A site built from β-strands and loops poses an awkward chemical problem. Nonpolar side chains sit beside charged ones, and any polar group that a binder buries must find a partner to replace the water it loses. The target here was GG16720, an arthropod protein, or possibly one domain of it.

Target sequence: MFDQQVILVKWNEPYQKLASCDSSGIIFVWIKYEGRWSIELINDRNTPVTHFSWSHDGRMALICYQDGFVLVGSVAGQRYWSSMLNLESTITCGIWTPDDQQVYFGTTQGQVIVMDVHGAMVSQVQLSNDVPITSMAWSCEKFKMEEGEEAEPGVTNAGE

Starting minibinder, 81 residues: MSKREELREFDARIEALIAQGASAAELHRAEAEMYKHLGIRYWDGEDEGLTNEEQIAVLRRMIAISERALELIEQLEREQQ

The predicted pose of the binder on its target:
Amino acid sequence: MFDQQVILVKWNEPYQKLASCDSSGIIFVWIKYEGRWSIELINDRNTPVTHFSWSHDGRMALICYQDGFVLVGSVAGQRYWSSMLNLESTITCGIWTPDDQQVYFGTTQGQVIVMDVHGAMVSQVQLSNDVPITSMAWSCEKFKMEEGEEAEPGVTNAGE
Amino acid sequence: MSKREELREFDARIEALIAQGASAAELHRAEAEMYKHLGIRYWDGEDEGLTNEEQIAVLRRMIAISERALELIEQLEREQQ
């Protein structure tokens, strides 16, 4: 049975699309046209997903899997690249750089891995010894709010 | 014709090809036609070098997932009435 608990949803504001991912790793990309929802993109690799995010401009999706596979695809469904990262640990989080030119990954072993938009590794740094990285954010905060209410803990992505 | 009915036609066509002993290349072409006709894309990409058995398994899985997706859409539409 493919119907599992939905574990995340991610809105793509530039393209007005919604991504959902269930616990088995099936991703649906939904669009709404004239009041009706439909699914335009399906992604399934039969492996749990540990991270999903849209690039800031909405043109790309980053998908990280429990076994270390990483995929970057276009919002239109074309795969740009994929890579099997042969790590001793699991990718737990990821983040697009503000200019959407690189992605950073965090692992359960305290590593940060940086890859460019073409899937080439730029660097790999051990930040802590066996302490998992559970989230990442850019500290370049553009202005949280006029009313002062984007005071989210854990910081935010910087725009561009 | 609804996309669900179209998927069922593709499913029947695929199963007929399997029963006829179609090659992996024939099955891959049929899969590509299904994607184009239904307007559904897949990020995890194209598989190559698959045996007939492996291609059949991939194809059946993607058809099943597509059927589930279309069922969810129909459920959503019924709940709005």

All structures and binding effects below came from computation, and none was measured. A script chose the edits, making each candidate from the best design so far, called the template, and comparing it with that template. Edits always refer to binder residues. The first template was the starting design, which could not be placed on the target with confidence.

## Candidate 1: W43Q

W43Q was predicted to weaken binding. It replaced a large aromatic side chain in a binder loop with a smaller, polar amide. Neither design had a reliable placement, so no lost contact could be identified, although giving up nonpolar surface was a plausible cost.

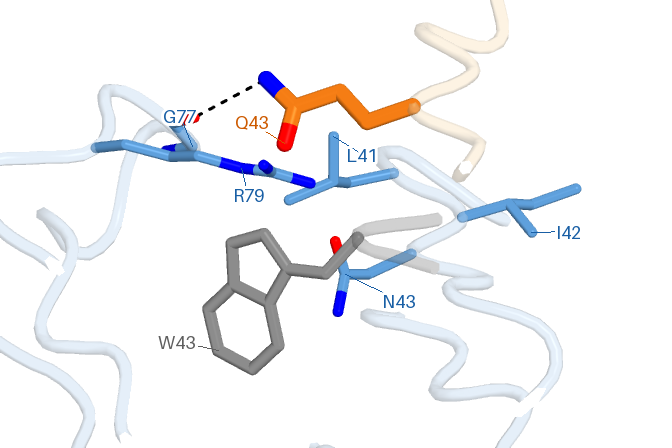
W43Q near target L41, I42 and N43, with the old binder laid onto the new pose, the old side chain gray, the new one orange and target residues blue. Dashes in these pictures mark polar contacts in a single prediction; the text follows the consensus of the predictions, so the two can differ.

## Candidate 2: D44E/I65R

The D44E/I65R variant, modelled with the target, was seemingly a weaker binder. One edit lengthened an acidic loop residue, and the other put a positive charge in place of a hydrophobic side chain on helix 3. The binding position remained uncertain, and neither edit could be blamed alone.

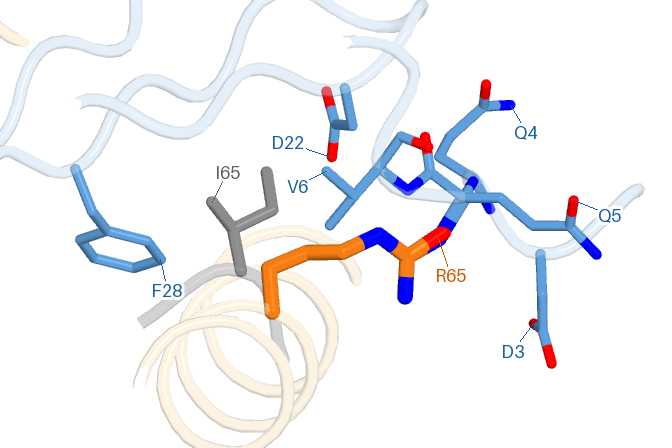
I65R near target D22 and F28, with the old binder laid onto the new pose.

## Candidate 3: W43L/R68N

Our model suggested that W43L/R68N hindered recognition of the target. Leucine kept the loop position nonpolar but lacked tryptophan's broad ring, while asparagine removed a charge from helix 3. There were no dependable contacts to explain the decline.

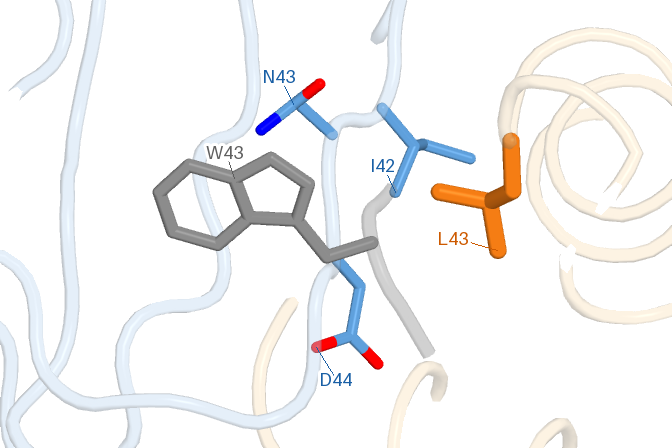
W43L near target I42, N43 and D44, with the old binder laid onto the new pose.

## Candidate 4: Y42I/R61V

The sequence containing Y42I/R61V was predicted to bind more loosely. Both edits introduced branched hydrocarbons, replacing a phenol in the loop and a long cation on helix 3. The complex stayed poorly defined, and the result judged only the pair.

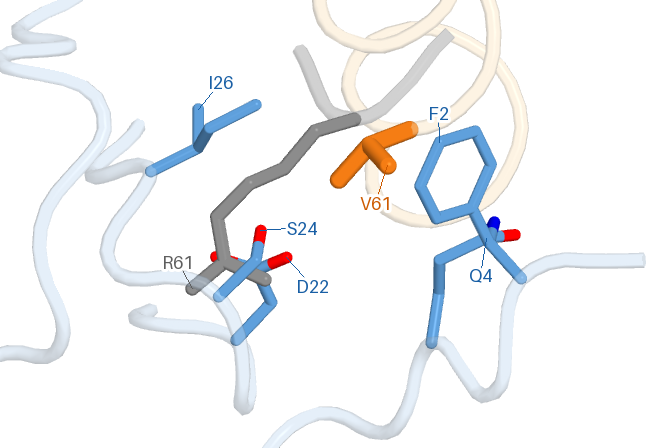
R61V near target F2, D22 and I26, with the old binder laid onto the new pose.

## Candidate 5: D44K/R61K

D44K/R61K weakened predicted binding. It reversed a charge in the loop and exchanged one positive group for another on helix 3. Lysine offers fewer hydrogen-bonding arrangements than arginine, but without a settled pose that could not be tied to the outcome.

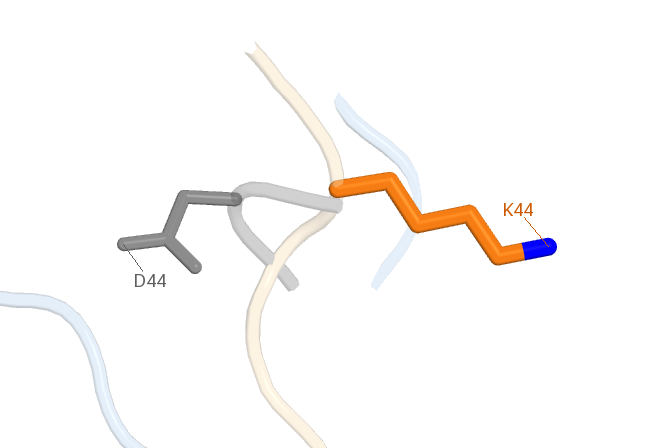
D44K, with the old binder laid onto the new pose and no target residue close enough to draw.

## Candidate 6: I65F/S66I

In the modelled complex, I65F/S66I appeared to be a weaker binder. These neighbouring edits added hydrophobic bulk to helix 3. Such bulk generally helps only where there is room to bury it, and no trustworthy interface emerged to show whether there was.

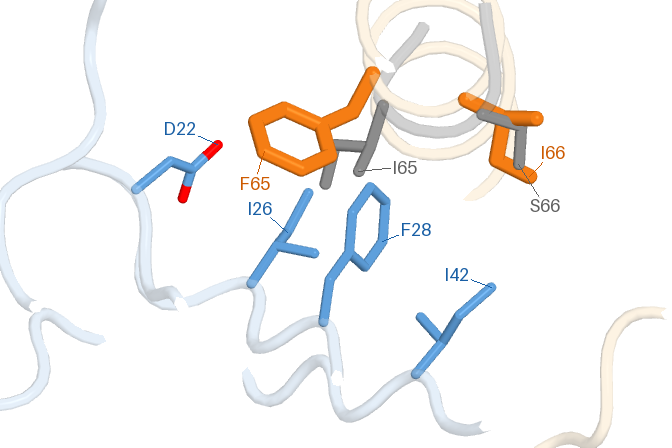
I65F/S66I near target I26, F28 and I42, with the old binder laid onto the new pose.

## Candidate 7: Q80A

Our model suggested that Q80A made little difference to recognition. The new alanine, near the binder's C-terminus, had no persistent contact with the target, which fitted a position outside the interface. The starting design remained the template.

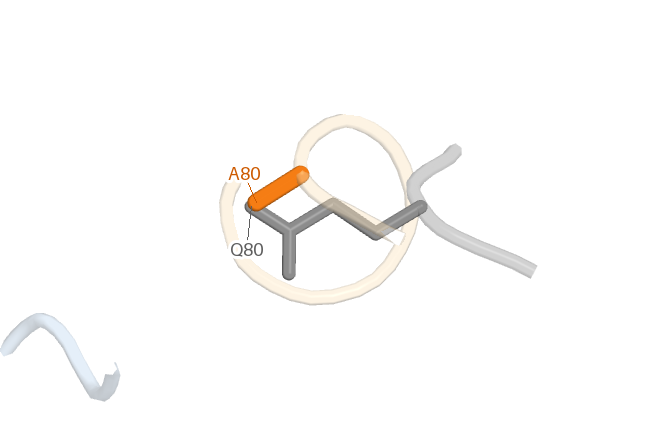
Q80A, with the old binder laid onto the new pose and no target residue within drawing range.

## Candidate 8: S66D/E77L

The sequence carrying S66D/E77L was expected to bind less tightly. It added a negative charge at one point on helix 3 and removed one near the helix's end. Preserving net charge need not preserve local interactions, although the uncertain placement left the cause open.

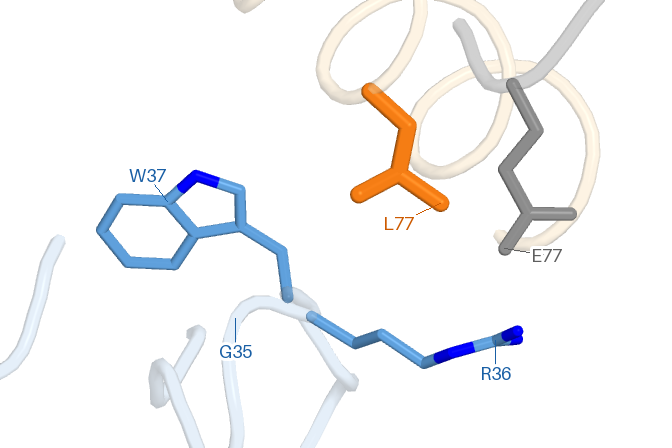
E77L near target G35, R36 and W37, with the old binder laid onto the new pose.

## Candidate 9: A64V/L76W

A64V/L76W reduced computed binding. Both edits enlarged nonpolar side chains on helix 3, and valine also suits a helix less well than alanine. Crowding or a less stable helix might have contributed, but no reliable contacts supported either explanation.

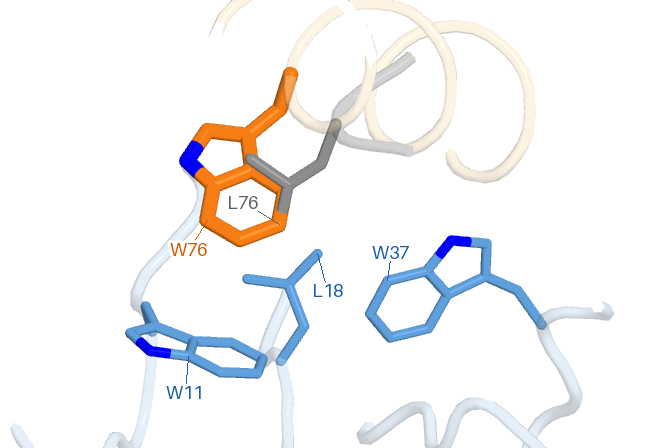
L76W near target W11, L18 and W37, with the old binder laid onto the new pose.

## Candidate 10: D44I/E46F

The D44I/E46F variant, modelled with the target, was seemingly a stronger binder. Two acidic loop residues became hydrophobic, and the binder now took a defined position. Its I44 lay against target N43, R45 and L71, whereas its F46 made no lasting contact.

Isoleucine can cover a leucine and the carbon portions of polar side chains without the cost of stripping water from a carboxylate. That made D44I the more obvious explanation, but E46F could have altered the loop's shape, and neither was tested alone. This candidate became the template.

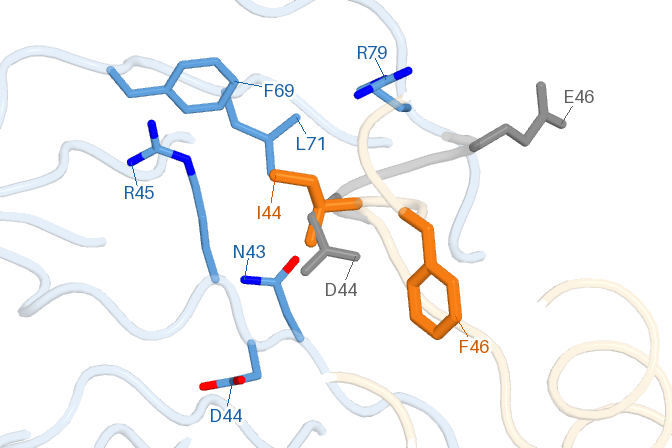
D44I/E46F near target N43, R45 and L71.

## Candidate 11: W43F/L72M

Our model suggested that W43F/L72M impaired recognition. In the template, binder W43 nestled among target V29, L41, N43, F52, W54, A61, I63, G73 and G77, and hydrogen-bonded to the backbone of S74. Binder L72, on helix 3, rested against target W30.

The variant lost that defined placement. Phenylalanine is smaller than tryptophan and lacks its ring NH, so it might have suited this largely nonpolar pocket less well, though the more flexible methionine could also have mattered.

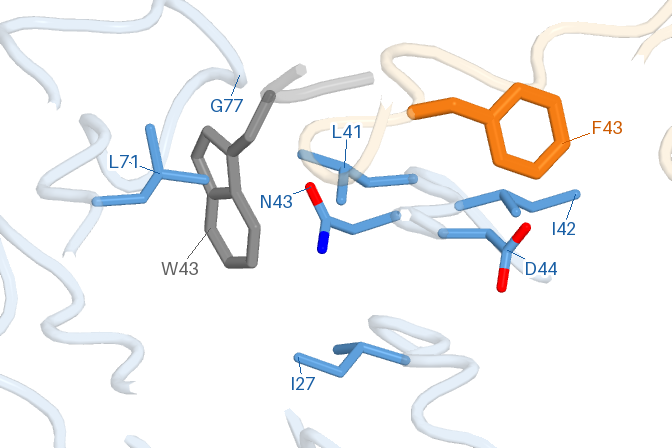
W43F near target L41, N43 and L71, with the variant laid onto the earlier design's pose.

## Candidate 12: W43E

The sequence containing W43E was predicted to bind far more loosely. Tryptophan's extensive packing and its hydrogen bond to target S74 gave way to an unresolved complex. Glutamate would underfill the pocket and bring a charge among hydrophobic side chains. Together with W43Q, this single edit pointed to tryptophan as an anchor.

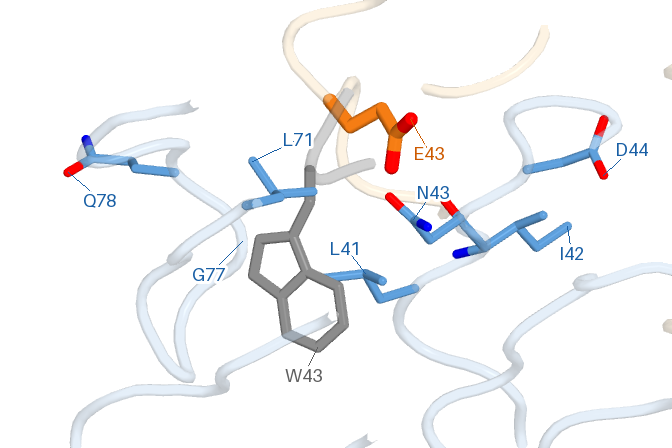
W43E near target L41, N43 and G77, with the variant laid onto the earlier design's pose.

## Candidate 13: A69M

A69M was computed to weaken binding. Binder A69, on helix 3, had touched target F28 and I39, while the methionine variant could not be placed reliably. Alanine's methyl group probably fitted a tight space where a longer side chain would push the helix away.

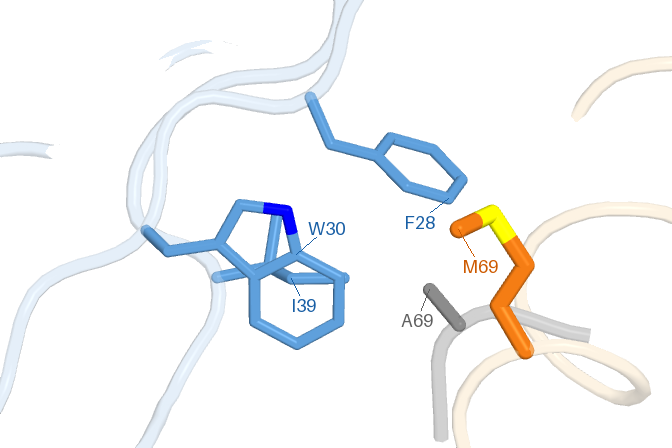
A69M near target F28, W30 and I39, with the variant laid onto the earlier design's pose.

## Candidate 14: R41H/W43L

Modelled with the target, R41H/W43L looked a much weaker binder. Binder R41 had formed backbone-to-backbone hydrogen bonds with target E40 and I42, much as paired strands do, and another bond to the backbone of A76. Neither these nor the pocket contacts of binder W43 could be confidently recovered. Shrinking the anchor was a likely cause, though histidine's share was unknown.

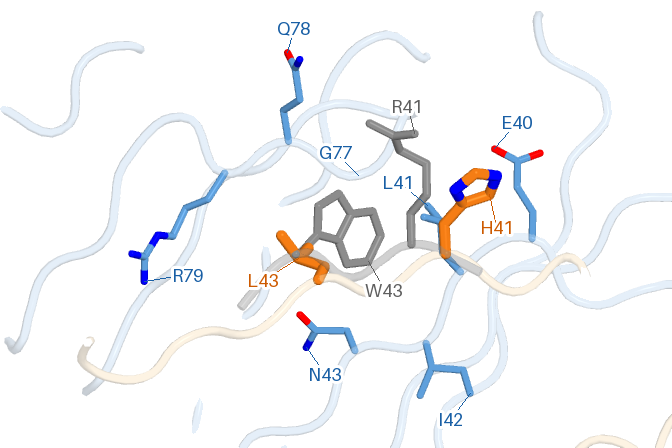
R41H/W43L near target E40, L41, I42 and G77.

## Candidate 15: I40L/R41D

Our model suggested that I40L/R41D severely hindered recognition. Binder I40 had lain against target L41 and I42, next to the backbone pairing at binder R41, and the variant had no clear binding position. Aspartate favors strand geometry poorly and might have been repelled by target E40. Leucine's different branching could also have disturbed the fit.

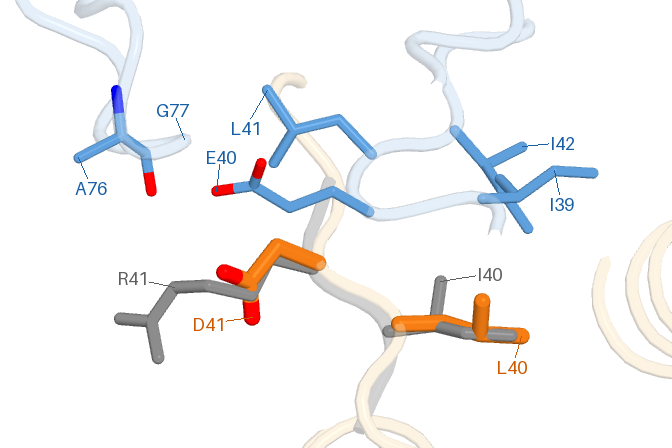
I40L/R41D near target E40, L41 and I42.

## Candidate 16: I73V

The sequence containing I73V was predicted to bind more tightly. Valine, one carbon smaller, kept this helix 3 position against target S38 and I39, while binder M62 lost its contact with target I42. The smaller side chain may have seated the helix more comfortably, but the contacts did not explain the gain. I73V was carried into the template.

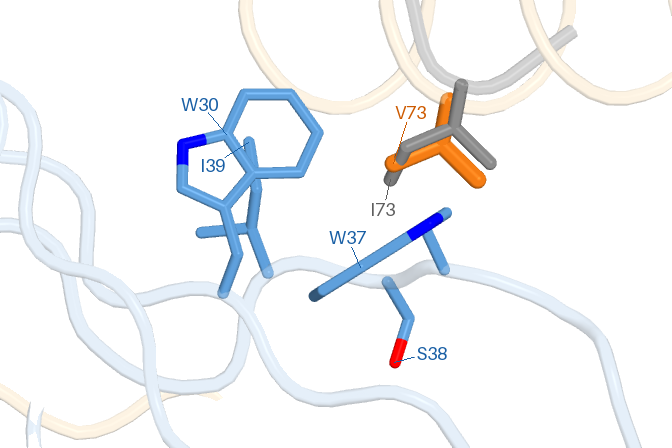
I73V near target W30, S38 and I39.

## Candidate 17: I40R

I40R lowered predicted binding. Binder I40 had touched both target L41 and I42, whereas arginine reached only I42, and binder V73 lost contact with target S38. A long, charged side chain probably suited this hydrophobic spot less well than a compact, branched one.

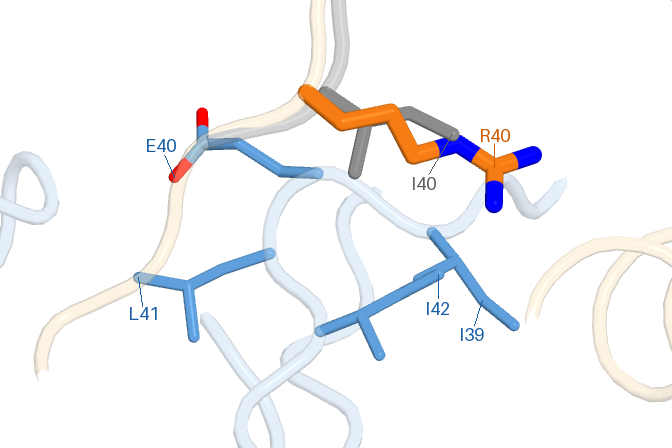
I40R near target E40, L41 and I42.

## Candidate 18: R41K/Y42I

The R41K/Y42I variant, modelled with the target, was seemingly a far stronger binder. Binder K41 kept arginine's backbone pairing with target E40 and I42, added packing against L41 and G77, and hydrogen-bonded to the backbone of A76. Binder Y42 had rested on target I42, whereas its replacement only grazed target L41, I42 and G77. Elsewhere, binder M62 regained target I42, and binder W43 lost target W54.

The slimmer side chains may have let the loop settle better, but neither edit was isolated. Y42I had earlier fared worse alongside R61V in a different template, so its value may have depended on context. This candidate became the template.

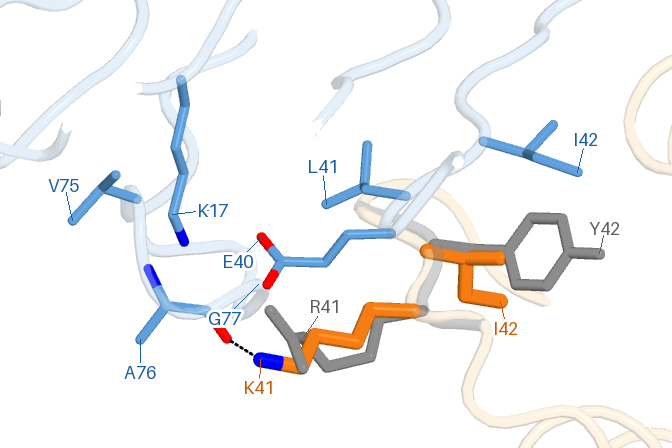
R41K/Y42I near target E40, L41, I42 and G77.

## The resulting design

Candidate 18 was the best overall, carrying R41K/Y42I/D44I/E46F/I73V. It was predicted to bind far better than the starting design, with a confidently modelled interface.

Final sequence: MSKREELREFDARIEALIAQGASAAELHRAEAEMYKHLGIKIWIGFDEGLTNEEQIAVLRRMIAISERALELVEQLEREQQ

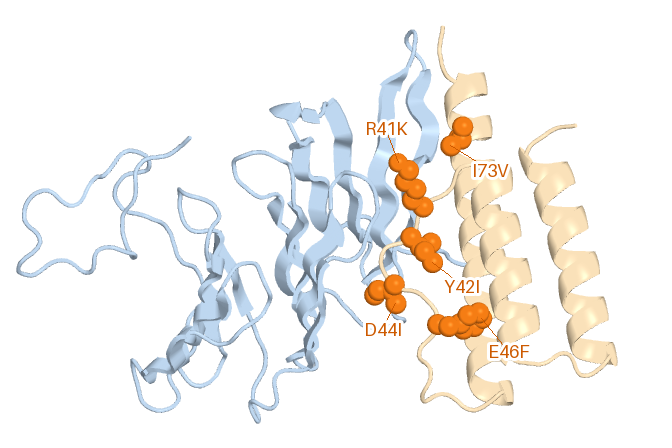
The whole final complex, with the target pale blue, the binder pale orange and side chains that differ from the start as orange spheres.

## What this target wants

The predictions favored a binder loop anchored by tryptophan at position 43, filling the pocket around target V29, L41, F52 and I63 and hydrogen-bonding to the S74 backbone. Beside it, they favored lysine at 41, paired through its backbone with target E40 and I42, and isoleucines at 40 and 44, against target I42 and L71 respectively. Binder I42 and F46 came with favored pairs of edits but made little direct contact.

Helix 3 supplied a second, mostly nonpolar surface. Binder M62 met target I42, A64 met F2, and I65 covered a patch including F2, I26 and F28. Binder L72 and L76 lay on target W30. Single edits favored small side chains here: alanine at 69, against target F28, and valine at 73, against target S38 and I39. Binder R61 formed a salt bridge with target D44, as did binder E77 with target R36, though neither position was tested alone.

The predictions argued most clearly against replacing binder W43 with a smaller polar or charged residue, putting arginine at 40, or adding bulk at 69. More tentatively, they disfavored an acid at 41 or 44.